The starting design is a 64-residue helical minibinder that rests its second and third helices against the target, a DUF985 domain-containing protein from Actinomycetes. Every structure and outcome here is computed, and none rests on a binding measurement.

Target sequence: MTKDQAALPEWAQPLGLTPHPEGGWYAETWRSELILPAASLPGYDGDRAAGTAIYFVLLPGEESAWHTVRGAEMWLFHRGAPVELDLGGDGAVPIGVGPTGIEHTETIVVGPDIAAGHRPQALVPPGHWQRARAVGTEAALVSCVVVPGFDFADFRLA

Starting design: NRERWRKMTKYQIEFKMDMLELAMAFLERKMAESPGGYDERLDAKYEVAVEAHEELMETLEEMQ

Computed backbone of the complex, before any changes:
Amino acid sequence: MTKDQAALPEWAQPLGLTPHPEGGWYAETWRSELILPAASLPGYDGDRAAGTAIYFVLLPGEESAWHTVRGAEMWLFHRGAPVELDLGGDGAVPIGVGPTGIEHTETIVVGPDIAAGHRPQALVPPGHWQRARAVGTEAALVSCVVVPGFDFADFRLA
Amino acid sequence: NRERWRKMTKYQIEFKMDMLELAMAFLERKMAESPGGYDERLDAKYEVAVEAHEELMETLEEMQ
Repeated sequence: MTKDQAALPEWAQPLGLTPHPEGGWYAETWRSELILPAASLPGYDGDRAAGTAIYFVLLPGEESAWHTVRGAEMWLFHRGAPVELDLGGDGAVPIGVGPTGIEHTETIVVGPDIAAGHRPQALVPPGHWQRARAVGTEAALVSCVVVPGFDFADFRLA
Repeated sequence: NRERWRKMTKYQIEFKMDMLELAMAFLERKMAESPGGYDERLDAKYEVAVEAHEELMETLEEMQ
């Protein structure tokens, strides 16, 4: 229809992407028809799909802001720039900062170059803080799979 | 004209509209933090969110 998505690379335009509340661009590609009842989901406020998947795109200079998801989230690299994914623990805020200002994070590079230490897939444990950014000058395309499936009630921005 | 939404359920449409509203609020905050209160890339991204939201609202109205 329109060219309002001109900032997206041409290969991404057919994916139906829209802005994500955390930053970046997404489109949900799968929501399981299998429903897990709330009674089987400790810590959840209702039923959930068994799993969900999205395409997720980060343009150069974009970040996925610090956020948590109640379920486990797997990042799977597809193309473009590698993604630096920072894990910030499972506390009330991302990253504990000591009196000296030292910040302790784990960074996983989600990408194709295994010899360089990239991981083509990376798991964020349930409830852990995460943020991400594309490395370099290309857009990054990944999938993100959430199990049990994503619901806004499970999502928290810093 | 936005056939990309026509196979969605009412729940899926409402969920997507909620996500777009949150994305618009995030972008408004980021734009206010930008020098001069404006950023061309953020504005273009905001316009995409508005257009998608309008299409979904029209789709939802057609289902009622």

Helix 2 of the binder lies along target residues T18 to G23 and reaches the target's F150, D151 and F152. Helix 3 meets the target's D4, P19, G24, W25, P60 and E62. Each mutant carries one or more replacements in the binder and is compared with the incumbent, the best design so far, which is initially the starting design.

## Mutant 1: R4F, M31I, R41N

Together, R4F, M31I and R41N are predicted to be harmless, with no clear gain. In helix 1, R4 only grazes target G16, whereas the phenylalanine lies against target P14, L15 and G16. Binder position 31 makes no lasting contact either way, and position 41 exchanges a hydrogen bond to the backbone of target P60 for a faint touch on target K3.

Elsewhere, binder W5 and F26 pick up target T18 and L157 respectively, while binder F15 loses target F152. Gains and losses may cancel, or each may matter little. The incumbent stays.

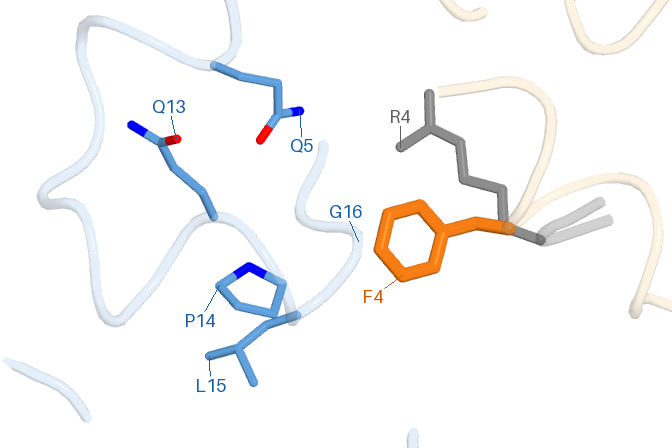
R4F beside target P14, L15 and G16, with the old side chain in gray, the new one in orange and target residues in blue. Each close-up shows one of several predicted models, with close polar atoms joined by dashes; the discussion ignores those that don't recur across predictions.

## Mutant 2: R41N

R41N alone leaves the modelled interface about as good as before. The long arginine reaches from helix 3 to the backbone of target P60, while the shorter asparagine finds no regular partner. That hydrogen bond appears dispensable, perhaps because water can satisfy the same groups. With nothing gained, R41 is kept.

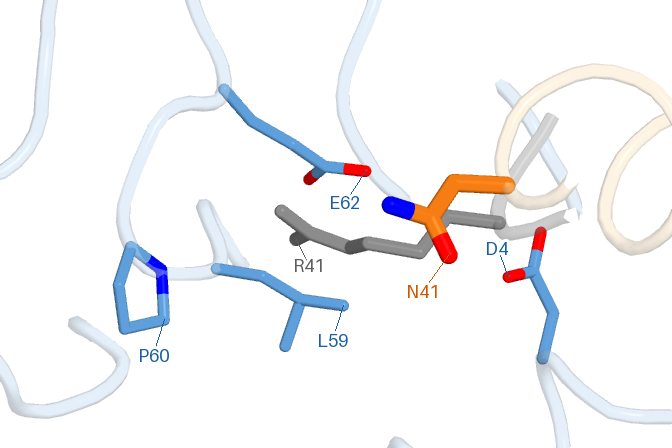
R41N with target L59, P60 and E62.

## Mutant 3: K45L

K45L is predicted to be very harmful. The lysine, in helix 3, lays its hydrocarbon stem against target P19 and W25, hydrogen-bonds to the backbone of target G24 and forms a salt bridge with target E62. Leucine offers hydrocarbon but neither polar interaction, which probably explains why the mutant cannot be placed reliably on the target. It is discarded.

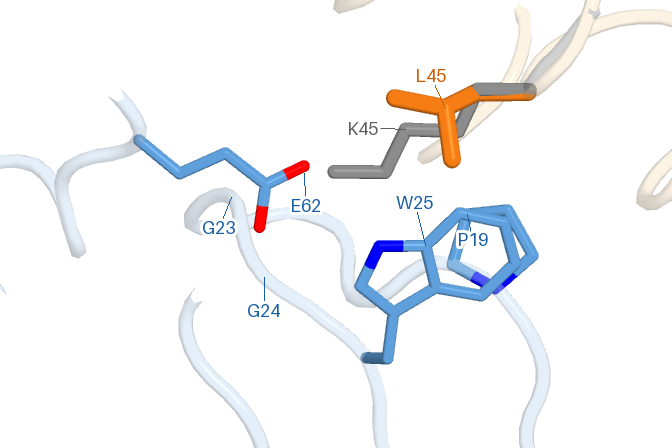
K45L overlaid on the incumbent's pose, with target P19, G24, W25 and E62.

## Mutant 4: A23V

The calculation strongly disfavors A23V. In helix 2, the alanine's methyl group nestles against target P19 and P21. With valine, no dependable binding arrangement emerges. The likely cause is crowding, since valine branches close to the backbone and proline rings have little freedom to move aside. A23 stays.

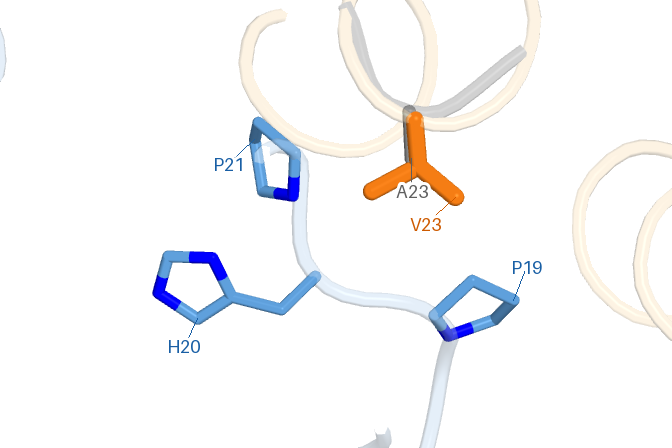
A23V overlaid on the incumbent's pose, with target P19, H20 and P21.

## Mutant 5: N1S, L27F, K45E

Combining N1S, L27F and K45E is predicted to destabilize the complex severely. Binder N1 has no persistent contact, and L27, in helix 2, merely brushes target P19. K45E puts a negative charge where the lysine paired with target E62. Repulsion is a plausible reason for the mutant's uncertain placement, though the other replacements may contribute. None is carried forward.

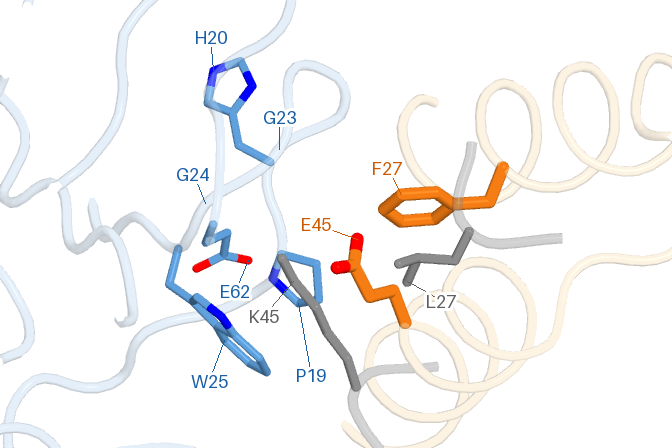
K45E and L27F with target P19, G24, W25 and E62.

## Mutant 6: F26Y, K45R, A52V

With F26Y, K45R and A52V, the modelled interface deteriorates. Binder position 26 shifts from target E22 and G23 to target P21, and V52 presses on target T18, which the alanine hardly reached. Arginine at 45 keeps the salt bridge to target E62 but loses the contacts with target P19, G24 and W25.

This suggests that charge alone does not reproduce the lysine's fit, although the three replacements cannot be judged separately. The incumbent holds.

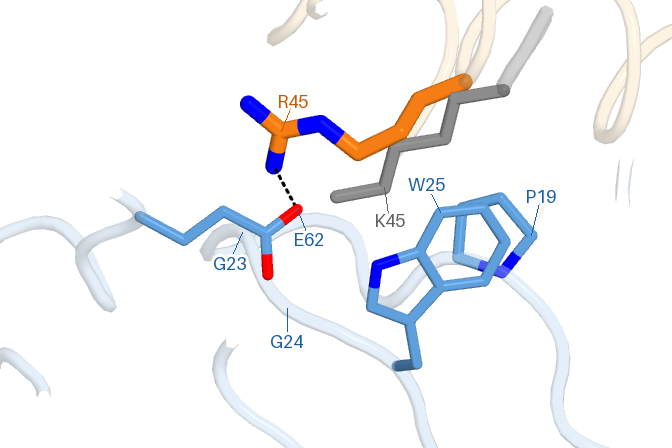
K45R with target P19, G24, W25 and E62.

## Mutant 7: K16P

K16P is expected to hurt. The lysine, in helix 2, both rests against target T18 and hydrogen-bonds to it, while proline keeps no stable target contact. Proline also lacks the backbone NH that a helix uses for its own hydrogen bonds, so the cost may combine lost contact with a distorted helix. K16 is retained.

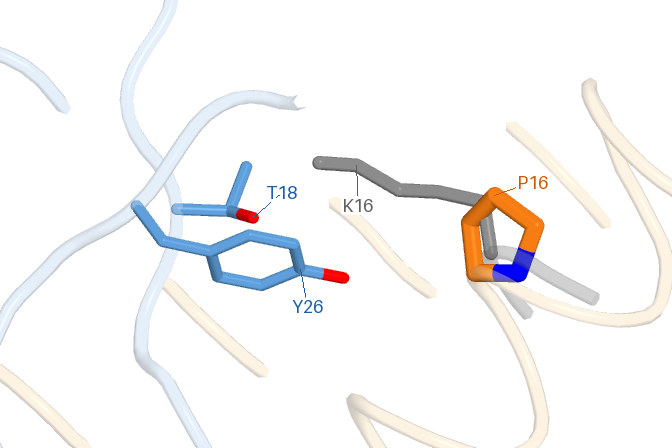
K16P with target T18 and Y26.

## Mutant 8: K16L, L20I, L27I

K16L, L20I and L27I together are heavily disfavored by the calculation. In the incumbent, binder K16 and L20 both lean on target T18, and L27 skims target P19. The mutant has no trustworthy position on the target. Leucine cannot make the lysine's hydrogen bond, and isoleucine's early branch may fit helix 2 less well, but no single cause is isolated. All three are dropped.

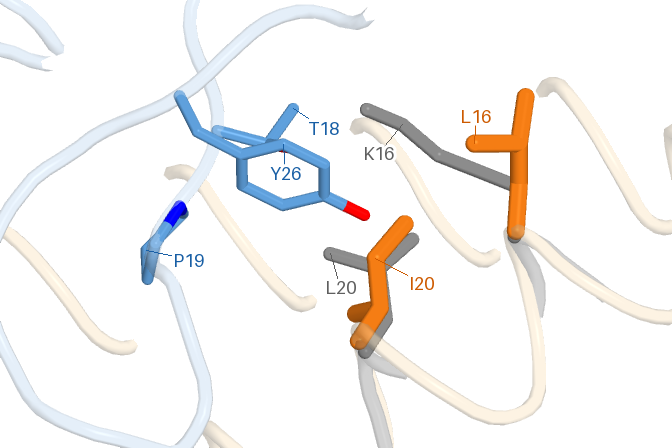
K16L and L20I overlaid on the incumbent's pose, with target T18, P19 and Y26.

## Mutant 9: K16M, M19Y, E51Q

The set K16M, M19Y and E51Q is expected to hurt badly. Binder M19 fits its flexible chain among target H20, P21 and F150, where a rigid tyrosine ring may lack room. K16M removes the amine that can hydrogen-bond to target T18. E51Q removes a negative charge near target D4, which looks sensible, but any benefit is hidden because the complex cannot be modelled with confidence. The incumbent remains.

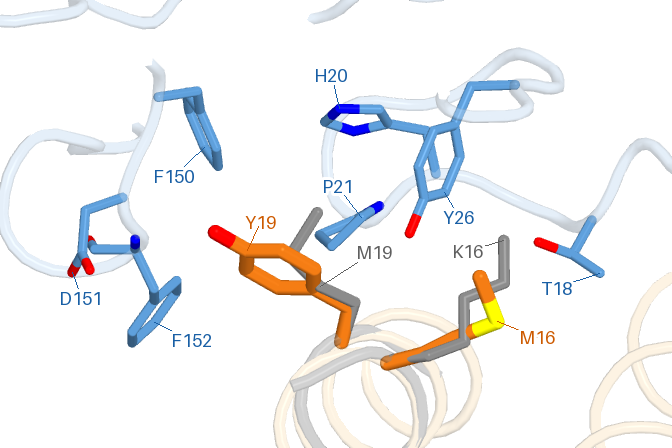
M19Y and K16M overlaid on the incumbent's pose, with target T18, H20, P21 and F150.

## Mutant 10: K45H

A large destabilization of the complex is predicted for K45H, and the binder's placement becomes unreliable. Histidine can form hydrogen bonds, but it is shorter than lysine and mostly uncharged at neutral pH. It probably cannot lie along target P19 and W25 while also reaching target G24 and E62. The lysine stays.

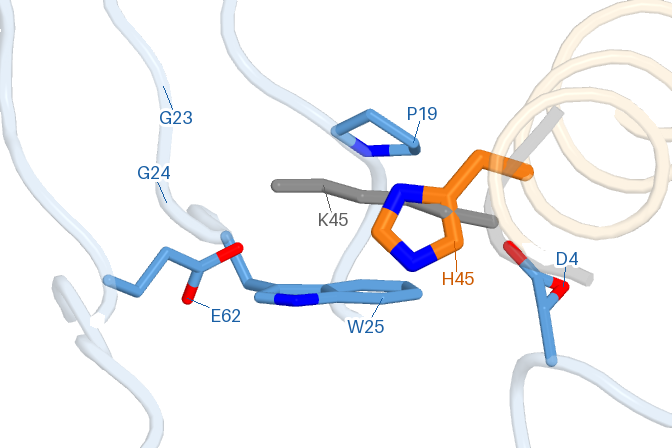
K45H with target P19, G24, W25 and E62.

## Mutant 11: F15L, L27I, K45S

F15L, L27I and K45S are jointly predicted to be very harmful, and no credible binding geometry results. Binder F15, in helix 2, sits against target F150, D151 and F152, while L27 has only slight contact with target P19. Serine at 45 has neither lysine's reach nor its charge. Given the earlier results there, that could account for the outcome, so little is learned about F15L. The mutant is set aside.

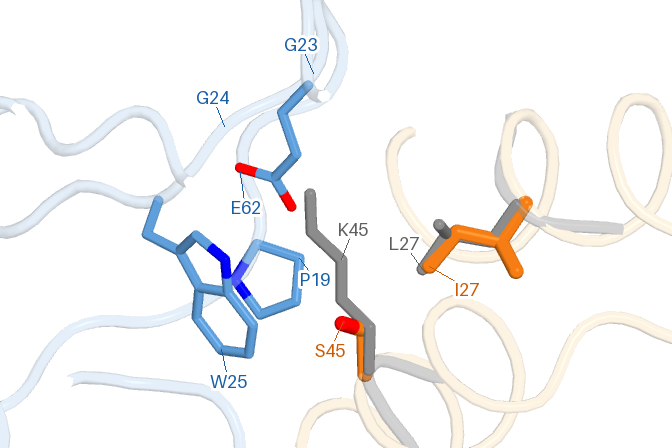
K45S and L27I overlaid on the incumbent's pose, with target P19, G24, W25 and E62.

## Mutant 12: F15D

With F15D, the modelled interface improves greatly. The ring's contacts with target F150, D151 and F152 disappear, and the aspartate sits near the like charge of target D151. These local changes do not explain the gain. Binder L22 newly contacts target F155, so removing the bulky ring may let helix 2 settle better. This mutant becomes the incumbent.

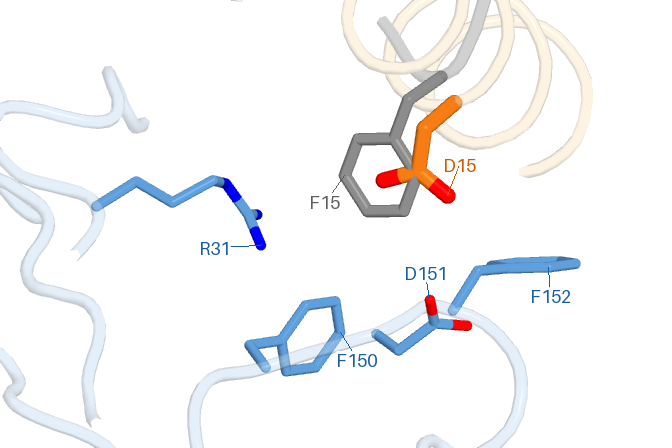
F15D with target R31, F150, D151 and F152.

## Mutant 13: A23F

A23F is expected to hurt greatly. A whole aromatic ring replaces the methyl group that meets target P19 and P21, and the calculation no longer settles on a convincing complex. Taken with A23V, this points to a space too tight for larger side chains, even hydrophobic ones. The F15D design remains the incumbent.

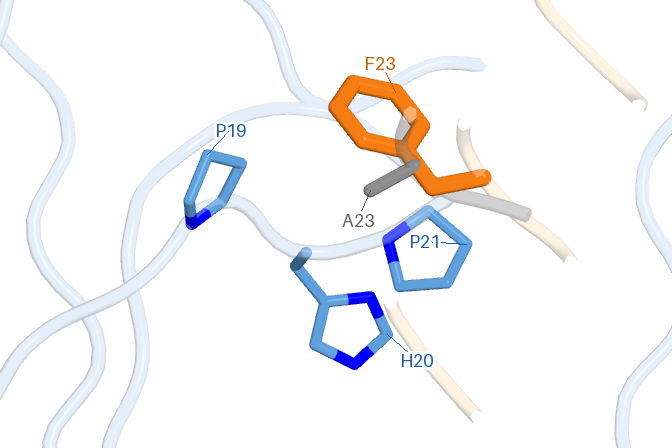
A23F with target P19, H20 and P21.

## Mutant 14: K7R, D15N, M57K

K7R, D15N and M57K together are predicted to stabilize the complex. Binder positions 7, in a loop, and 57, in helix 3, make no sustained target contact before or after. At 15, a neutral amide replaces the charge beside target D151. The asparagine touches target D151 and F152, hydrogen-bonding to the former and to the backbone of the latter.

D15N is therefore the likeliest contributor, though it is not tested alone. All three replacements pass into the new incumbent.

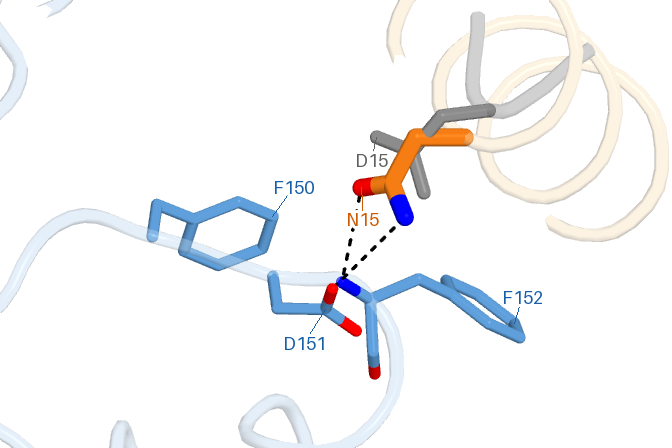
D15N with target F150, D151 and F152.

## Mutant 15: F26K

The calculation favors F26K. In the incumbent, the phenylalanine in helix 2 makes only glancing contact with target P21. The lysine instead rests against target L157. Its flexible stem may supply nonpolar contact while its charged tip stays in water. F26K joins the incumbent.

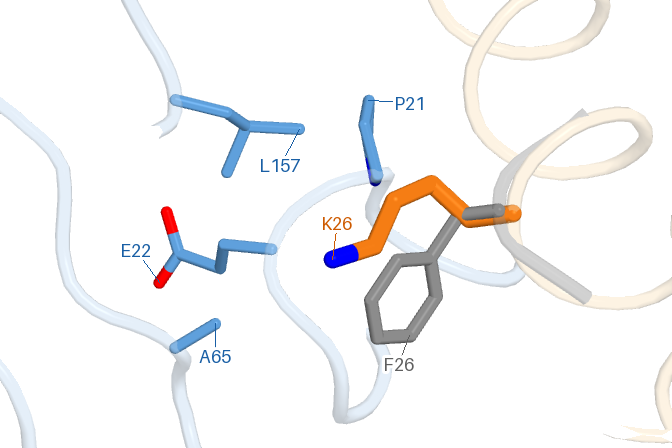
F26K with target P21, E22, A65 and L157.

## Mutant 16: E47D

E47D is predicted to be neither helpful nor harmful. In helix 3, the glutamate lies against target K3, and the aspartate keeps that contact and adds a salt bridge. The new pair brings no evident benefit, perhaps because its charges are already well solvated apart. E47 is kept.

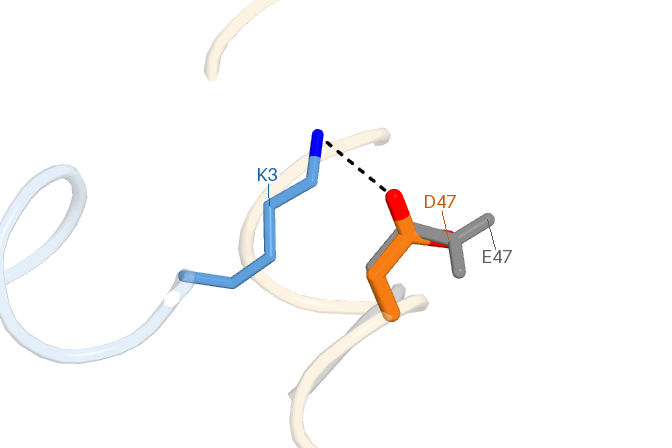
E47D with target K3.

## The resulting design

The best design overall is mutant 15, which differs from the start by K7R, F15N, F26K and M57K. The calculation favors it far more than the starting design and models its interface confidently.

Final sequence: NRERWRRMTKYQIENKMDMLELAMAKLERKMAESPGGYDERLDAKYEVAVEAHEELKETLEEMQ

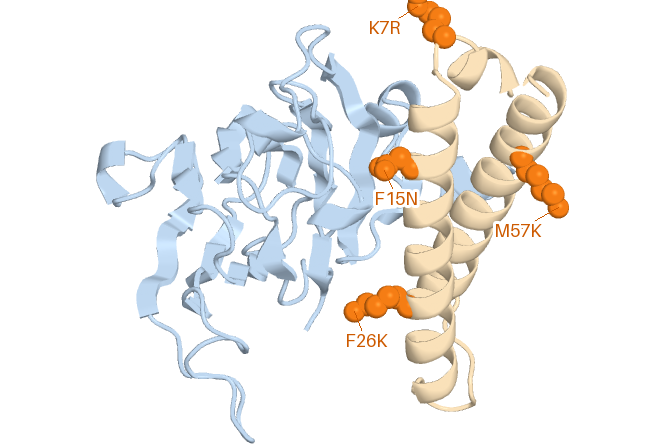
The whole final complex, with the target in pale blue, the binder in pale orange and the side chains that differ from the start as orange spheres.

## What this target wants

The predictions favor a close fit around target P19 and P21, with a small alanine at binder position 23. They favor lysine at binder position 45, whose stem lies on target P19 and W25 while its tip engages target G24 and E62. Binder K16 hydrogen-bonds to target T18 and Y26, and every mutant replacing it is disfavored. Binder M19 and L22 supply nonpolar contact with target P21 and F152, and V48 with target P19 and W25, although none is tested alone.

Beside target D151 and F152, the calculation prefers a small polar side chain at binder position 15, with asparagine in the best design. At binder position 26 it prefers lysine, against target L157, to phenylalanine. The hydrogen bond from binder 41 and a salt bridge from binder 47 appear optional. The predictions argue against enlarging position 23, putting proline at 16, or giving up the combination of reach and positive charge at 45.